# Interface mutations in a minibinder against a RelE/ParE family toxin

## The starting design

The starting design is a 74-residue helical minibinder that sits against helices and a strand of its target, a type II toxin-antitoxin system RelE/ParE family toxin from Flavobacterium sp. All structures and binding outcomes here are computational predictions, not measurements.

Target sequence: MYSIHWSKLAEITFSEEMDFIFEKWNQKEVDKFGLLVQNCLQSISENPKIGKNESENQVYSFVISKQTTIYFKISEIELRIDLILFWNNKKNPILLDKYLNY

Starting binder sequence: MSLAEAFDRAVDSGDYDEVRRLARADPSIVIIFSSMRRRKPPSSPNLDKALDALLESSSPESQVYQFVLRLRSR

Modelled complex:
């Protein structure tokens, strides 16, 4: 089982996704999103290869919902998953390239 | 019982030993479910106490410690 490590950017973008859901819908949907994320992270920690390999830089993605995709890196030596960010699928993908390169 | 239900129950009942145990087992649970609960008005005093308990029992290098510091300074 891999350990999960949250980058500062992942924490920020997770909070932004919750804000978006709350503003668009309600707290009940925020709670559903939180539980969905917990379940997805559990699955990824058990088998990170369920994620889609996005690049040779060991960046992987996992689509959580129509709205959100998780991007992460895998360290096989350390058995660690580093969460990069939670991406809002409706945002400009040029911003995504910027974050994933750095 | 799911980890989410265990966390909520421990926070609401003030069982901070269980909060610490859950945080050691899965640090992501603290980040996810503390963030969910902080959005519910009025803010839960039990959550604030649980976060204080985690801050006291976590090393400064841990992601739980750093997350709690950032959440509290918001």
């Amino acid at each position: 089982m891999y350990s999960i490590h949250w980058s500062k950017l992942a924490e920020i973008t997770f909070s932004e996704e919750m804000d978006f859901i709350f503003e668009k819908w309600n707290q009940k949907e925020v709670d559903k999103f939180g539980l969905l994320v917990q379940n997805c992270l559990q699955s990824i920690s058990e088998n990170p290869k369920i994620g889609k390999n996005e690049s040779e830089n060991q960046v992987y993605s996992f689509v959580i919902s129509k709205q959100t995709t998780i991007y992460f890196k895998i360290s096989e030596i350390e058995l660690r998953i580093d969460l990069i960010l939670f991406w809002n699928n409706k945002k400009n993908p040029i911003l995504l390239d910027k974050y994933l390169n750095y | 019982m799911s980890l989410a239900e265990a966390f909520d129950r421990a926070v609401d009942s003030g069982d901070y030993d269980e909060v610490r145990r859950l945080a050691r087992a899965d640090p992501s649970i603290v980040i996810i479910f503390s963030s969910m609960r902080r959005r519910k008005p009025p803010s839960s005093p039990n959550l604030d106490k649980a976060l204080d308990a985690l801050l006291e029992s976590s090393s400064p290098e841990s992601q739980v410690y750093q997350f709690v510091l950032r959440l509290r300074s918001r």

Binder helix 3 supplies most of the interface. Its Ile32 nestles among target Trp6, Phe14, Gly34, Val37 and Gln38, while its Ser28 and Ile31 also meet target Trp6. Further along, binder Ser35, Met36 and Arg39 gather around target Met18, and binder Lys40, in the following loop, pairs with target Asp31. From helix 5, binder Gln63 hydrogen bonds to the target strand, and binder Phe67 and Arg70 meet target Glu11.

Each mutant is built on the best design so far, called the baseline, and compared with it. Mutations are always in the binder, and target residues are labelled as such.

## Helix 5 and the surface around target Trp6

The Phe67→Gln, Arg70→Glu mutant looks like a step backward in predicted binding. Arg70 lies against target Lys8 and forms a salt bridge with target Glu11, whereas Glu70 brings a negative charge close to that carboxylate. Gln67 only grazes target Glu11, where the phenyl ring makes fuller contact. Charge repulsion is a plausible cause, although the two mutations are not separated.

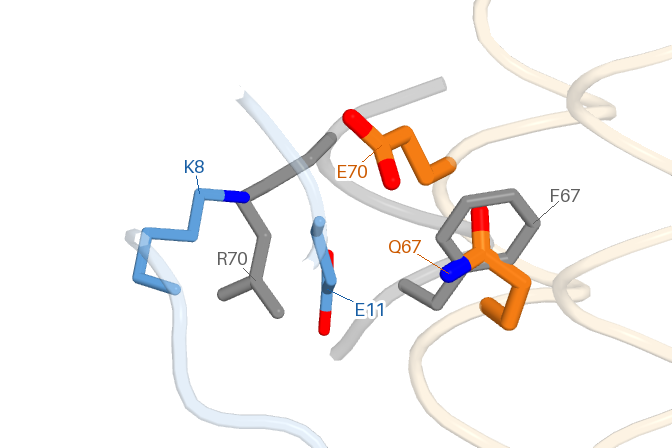
Arg70→Glu and Phe67→Gln beside target Lys8 and Glu11, with old side chains in gray, new ones in orange and target residues in blue. Only one of the repeated predictions is pictured each time, with dashes for its possible hydrogen bonds; the description keeps to bonds found in a majority of the models.

The Ile32→Leu variant is predicted to bind less avidly than the baseline. Leucine keeps most of the contacts of isoleucine but loses target Gly34, and Gln63 loses its hydrogen bond to the backbone of target Ile4. Because the side chains are isomers, the result suggests that this pocket is sensitive to branching as well as hydrophobicity.

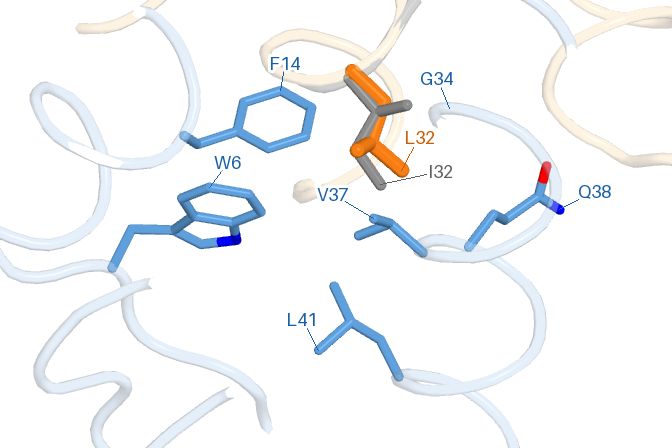
Ile32→Leu among target Trp6, Phe14, Gly34, Val37, Gln38 and Leu41.

Bearing Ile32→Met and Arg70→Tyr, the binder is expected to bind far less strongly. It cannot be placed reliably on the target, so its new contacts are unknown. A flexible methionine may fit the isoleucine pocket poorly, and tyrosine lacks the charge to pair with target Glu11; either could contribute.

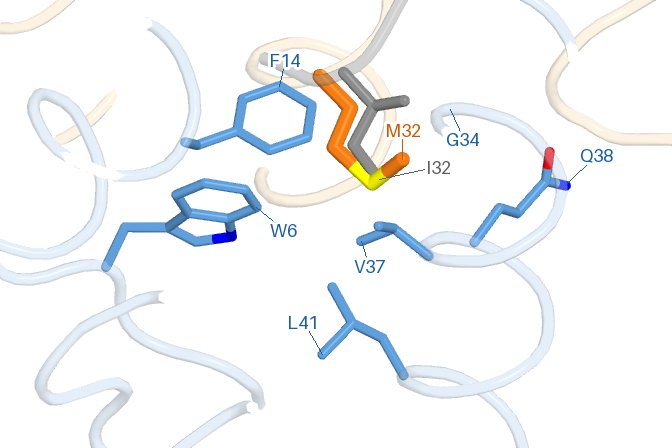
Ile32→Met, with surrounding target residues including Trp6, Phe14 and Val37.

Computed binding after Ser28→Phe is far worse than that of the baseline. Serine both touches target Trp6 and hydrogen bonds to it. Phenylalanine has no hydroxyl and is probably too bulky for the site, though the mutant yields no dependable structure to confirm this.

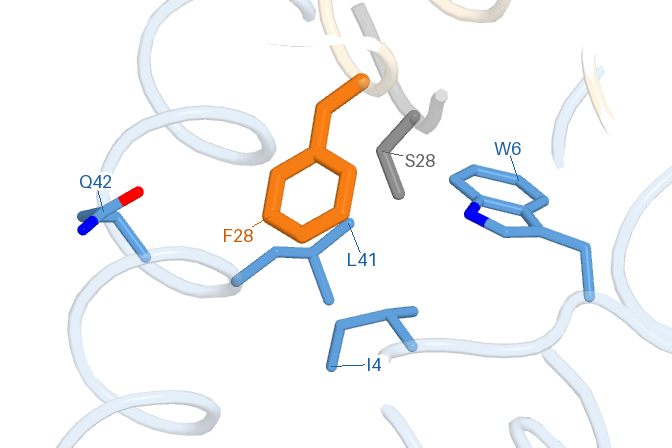
Ser28→Phe near target Ile4, Trp6, Leu41 and Gln42.

## The polar rim

The Ala4→Tyr, Arg39→Tyr mutant looks essentially unchanged in predicted binding, and is not carried forward. Arg39 hydrogen bonds to target Ser15 and forms a salt bridge with target Asp19. Tyr39 instead hydrogen bonds to that aspartate, stays against target Met18 and reaches target Phe22 and Val30. Tyr4 settles onto target Leu35, but Phe33 loses target Leu35 and Gln38, so gains and losses may cancel.

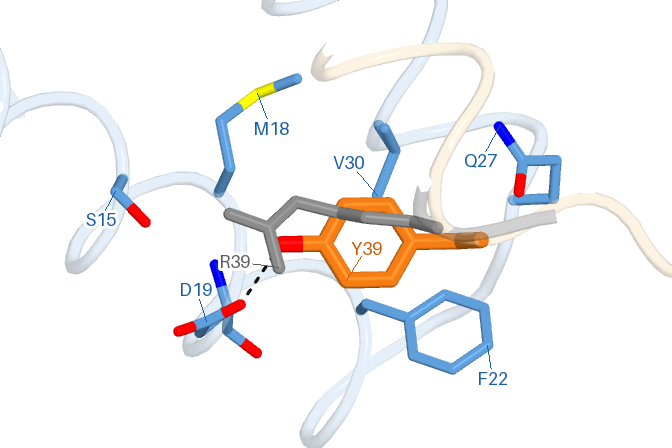
Arg39→Tyr with target Ser15, Met18, Asp19, Phe22, Gln27 and Val30.

The Arg70→Lys variant is expected to bind less avidly than the baseline. Lysine preserves the salt bridge to target Glu11 but gives up the contact with target Lys8, and new contacts elsewhere with target Leu35 and Gln38 do not compensate. Positive charge alone seems insufficient; the reach and breadth of the guanidinium group may also matter.

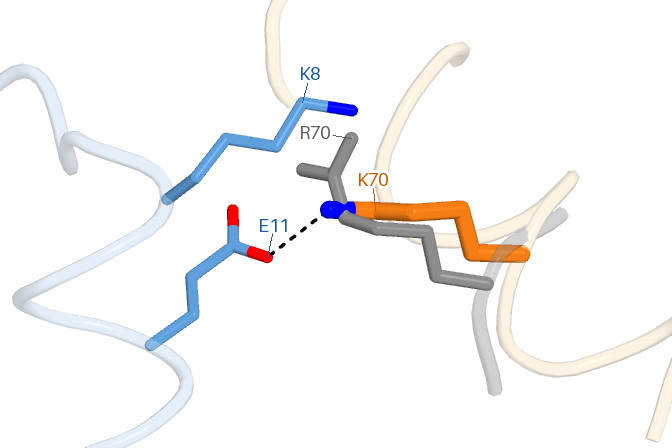
Arg70→Lys beside target Lys8 and Glu11.

With Asp26→Ser and Arg70→Lys, the binder is predicted to bind less strongly. Ser26 hydrogen bonds to target Gln38, which Asp26 only brushes, while Lys70 again keeps the salt bridge and misses target Lys8. The added bond apparently does not offset the cost of lysine.

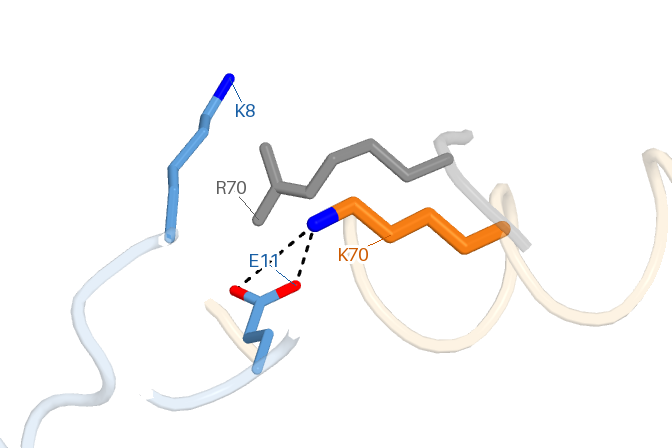
Arg70→Lys in the double mutant, with target Lys8 and Glu11.

## The hydrophobic pocket and the strand edge

Modelled binding after Ile32→Ala is far worse than that of the baseline, and no trustworthy bound arrangement emerges. A methyl group probably cannot fill the space that isoleucine occupies between target Trp6, Phe14 and Val37. This single mutation marks position 32 as a likely anchor.

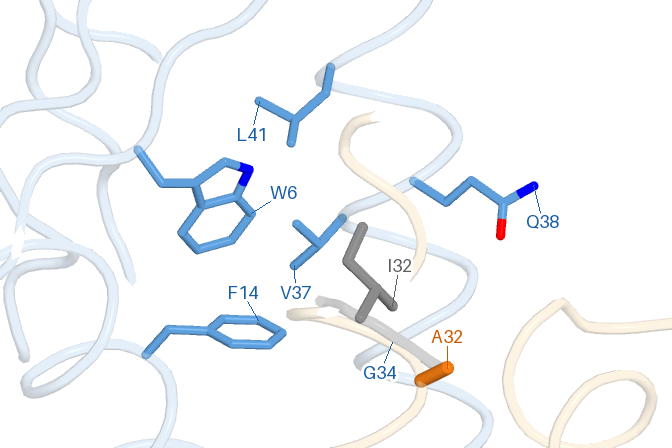
Ile32→Ala amid target Trp6, Phe14, Gly34, Val37, Gln38 and Leu41.

The Ile32→Thr, Arg70→Lys mutant looks like a large step backward in predicted binding, and its placement is uncertain. Threonine is β-branched like isoleucine, but it is shorter and would bring a hydroxyl into a largely nonpolar pocket. Lys70 is already unfavorable alone, so the loss cannot be assigned wholly to threonine.

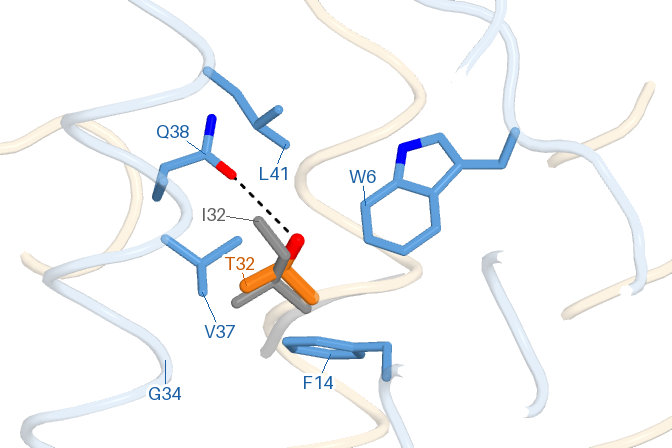
Ile32→Thr, with nearby target residues including Trp6, Phe14 and Val37.

The Gln63→Trp, Arg70→Gln variant is predicted to bind far less avidly than the baseline. The Gln63 amide hydrogen bonds to the backbone of target Ile4 and Trp6, a pairing that a bulky indole is unlikely to reproduce. Neutral Gln70 also cannot form the salt bridge to target Glu11. Without a reliable complex, both explanations remain inferences.

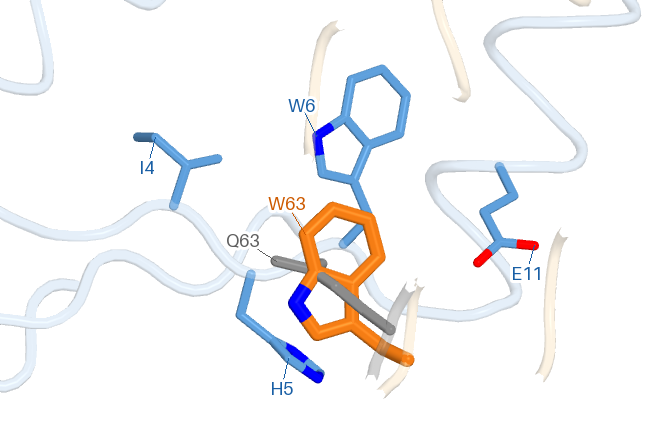
Gln63→Trp alongside target Ile4, His5, Trp6 and Glu11.

Carrying Ile32→Asp and Gln63→Asn, the binder is computed to bind much less strongly, and finds no well-defined position. Aspartate would bury a charge where isoleucine makes hydrophobic contacts. Asparagine keeps the amide but, being one methylene shorter, may not reach the target strand.

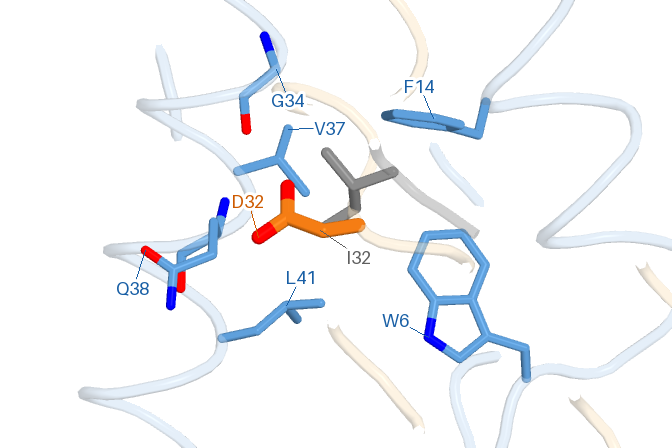
Ile32→Asp, with the variant laid onto the earlier design's pose, near target Trp6, Phe14 and Val37.

Predicted binding after Ile32→His and Gln63→Val is far worse than that of the baseline, which is still the starting design. The bound geometry is again unresolved. Histidine offers the pocket a flat, polar ring, and valine has no side-chain group to hydrogen bond with the strand, so both sites may suffer.

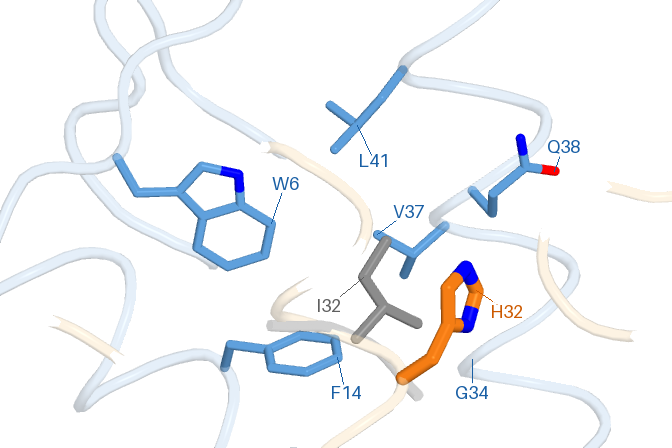
Ile32→His, with the variant superimposed on the earlier design's pose, near target Trp6, Phe14 and Val37.

## Helix 1 and the C-terminal end of helix 3

The Leu3→Val, Lys40→Arg mutant looks like an improvement in predicted binding, and becomes the baseline. Val3 rests against target Gln38, which leucine scarcely reaches, while Arg40 retains the contact with target Gln27 and the salt bridge to target Asp31. Asp26 gains a hydrogen bond to target Gln38, and the Met36 backbone loses one to target Gln27. A closer fit around target Gln38 may help, but neither mutation is tested alone.

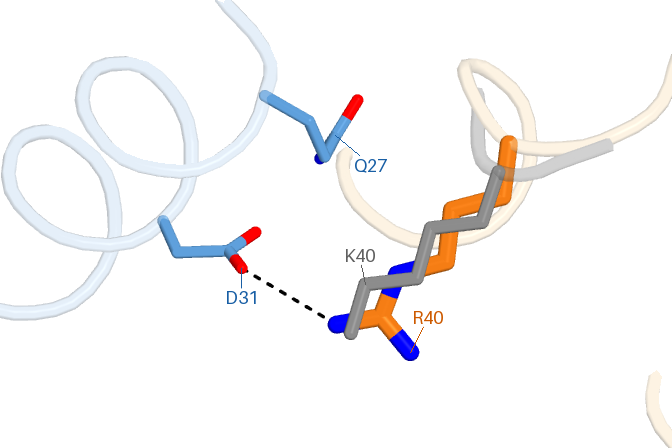
Lys40→Arg beside target Gln27 and Asp31.

The Met36→Ile variant is expected to bind more avidly than this new baseline, and the mutation is kept. In the baseline, Met36 leans on target Asp31 and Gly34; isoleucine only skims these and target Met18, Gln27 and Val30, and Ser35 eases away from target Met18. These lighter contacts do not explain the gain. One possibility is that a less flexible side chain costs less to order on binding.

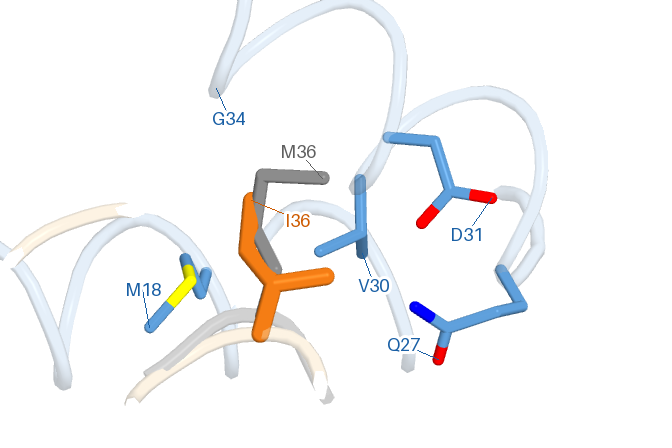
Met36→Ile among target Met18, Gln27, Val30, Asp31 and Gly34.

Bearing Asp8→Gly and Ser35→Gln, the binder is predicted to bind far less strongly. Ser35 lies just within reach of target Phe14 and Met18, whereas Gln35 presses against that phenylalanine, and Phe33 loses target Leu35 and Gln38. The longer side chain may displace helix 3. Position 8 has no persistent target contact before or after, although glycine could destabilize helix 1.

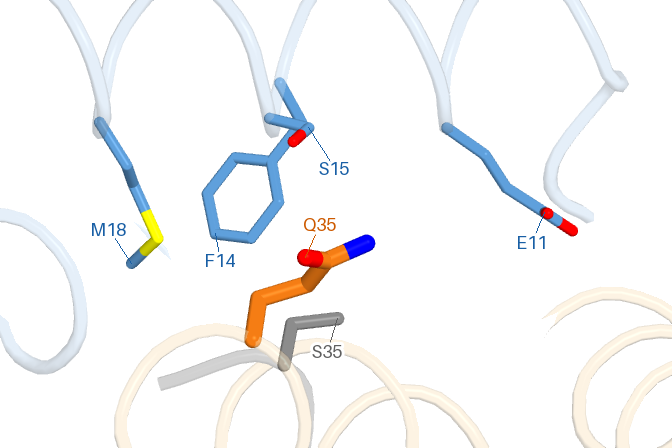
Ser35→Gln in the double mutant, with target Glu11, Phe14, Ser15 and Met18.

Computed binding after Ser35→Gln alone is far worse than that of the baseline, with no credible docked structure. Glutamine is therefore sufficient for a large predicted loss without Gly8. The slight contacts of serine probably conceal a tight space that has little room for a longer side chain.

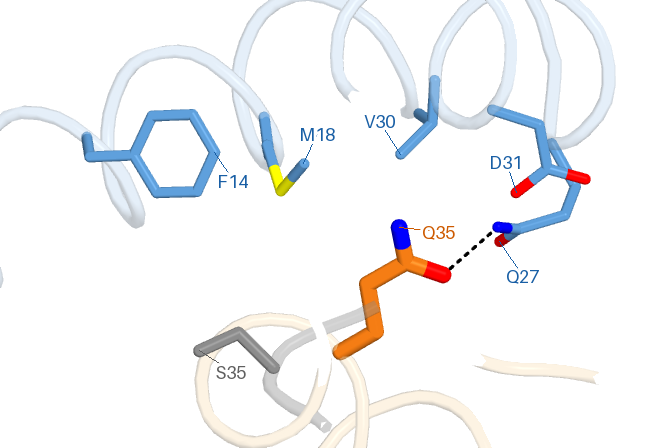
Ser35→Gln alone, with target Phe14, Met18, Gln27, Val30 and Asp31.

The Ser2→Asn, Asp12→Glu mutant looks like an improvement in modelled binding, and both mutations are retained. Asn2 lies against target Leu35, which serine hardly meets. Neither residue at position 12 engages the target consistently, though glutamate generally suits a helix better than aspartate. The gain could come from either change.

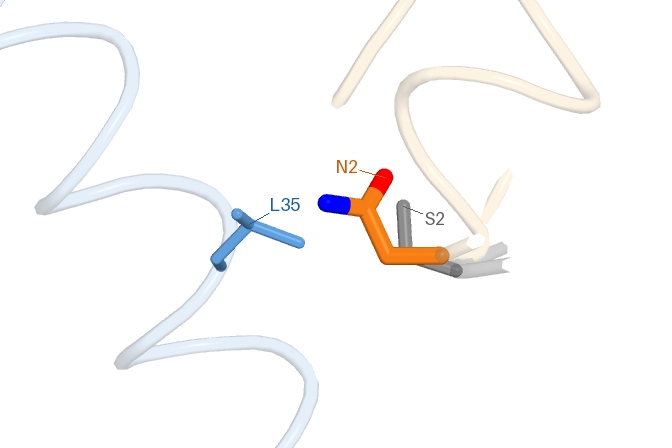
Ser2→Asn next to target Leu35.

## The whole interface

The best design carries Ser2→Asn, Leu3→Val, Asp12→Glu, Met36→Ile and Lys40→Arg. It is predicted to bind far better than the starting design, and its interface is modelled with confidence.

Final binder sequence: MNVAEAFDRAVESGDYDEVRRLARADPSIVIIFSSIRRRRPPSSPNLDKALDALLESSSPESQVYQFVLRLRSR

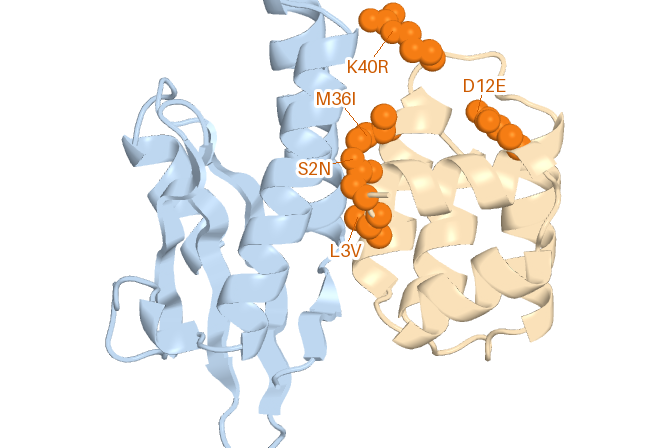
The final complex, with the target in pale blue, the binder in pale orange and side chains that differ from the start as orange spheres.

The predictions favor a binder that preserves the core around target Trp6. Position 32 is best served by isoleucine, since even leucine falls short and alanine is far worse. Ile31 and Phe33 extend this hydrophobic surface, and position 28 favors a small hydrogen-bonding serine over an aromatic ring. On helix 5, the favored residues are Gln63, whose amide engages the backbone of the target strand, and Phe67 and Arg70 at target Glu11. The evidence for positions 63 and 67 comes only from paired mutations, whereas arginine outperforms lysine at position 70 in a direct comparison.

The predicted gains arise around this core. Position 36 favors isoleucine, which in the final complex contacts target Met18 and Val30. Asn2 and Ala4 cover target Leu35, and Asp26 hydrogen bonds to target Gln38. Arg39 and Arg74 pair with target Asp19 and Glu11, respectively, although tyrosine at position 39 is tolerated alongside Tyr4. Val3 and Arg40 are not among the final steady contacts, so their roles remain uncertain.

The predictions disfavor small, polar or charged residues at position 32, added bulk at positions 28 and 35, loss of the glutamine at the strand edge, and a negative charge facing target Glu11.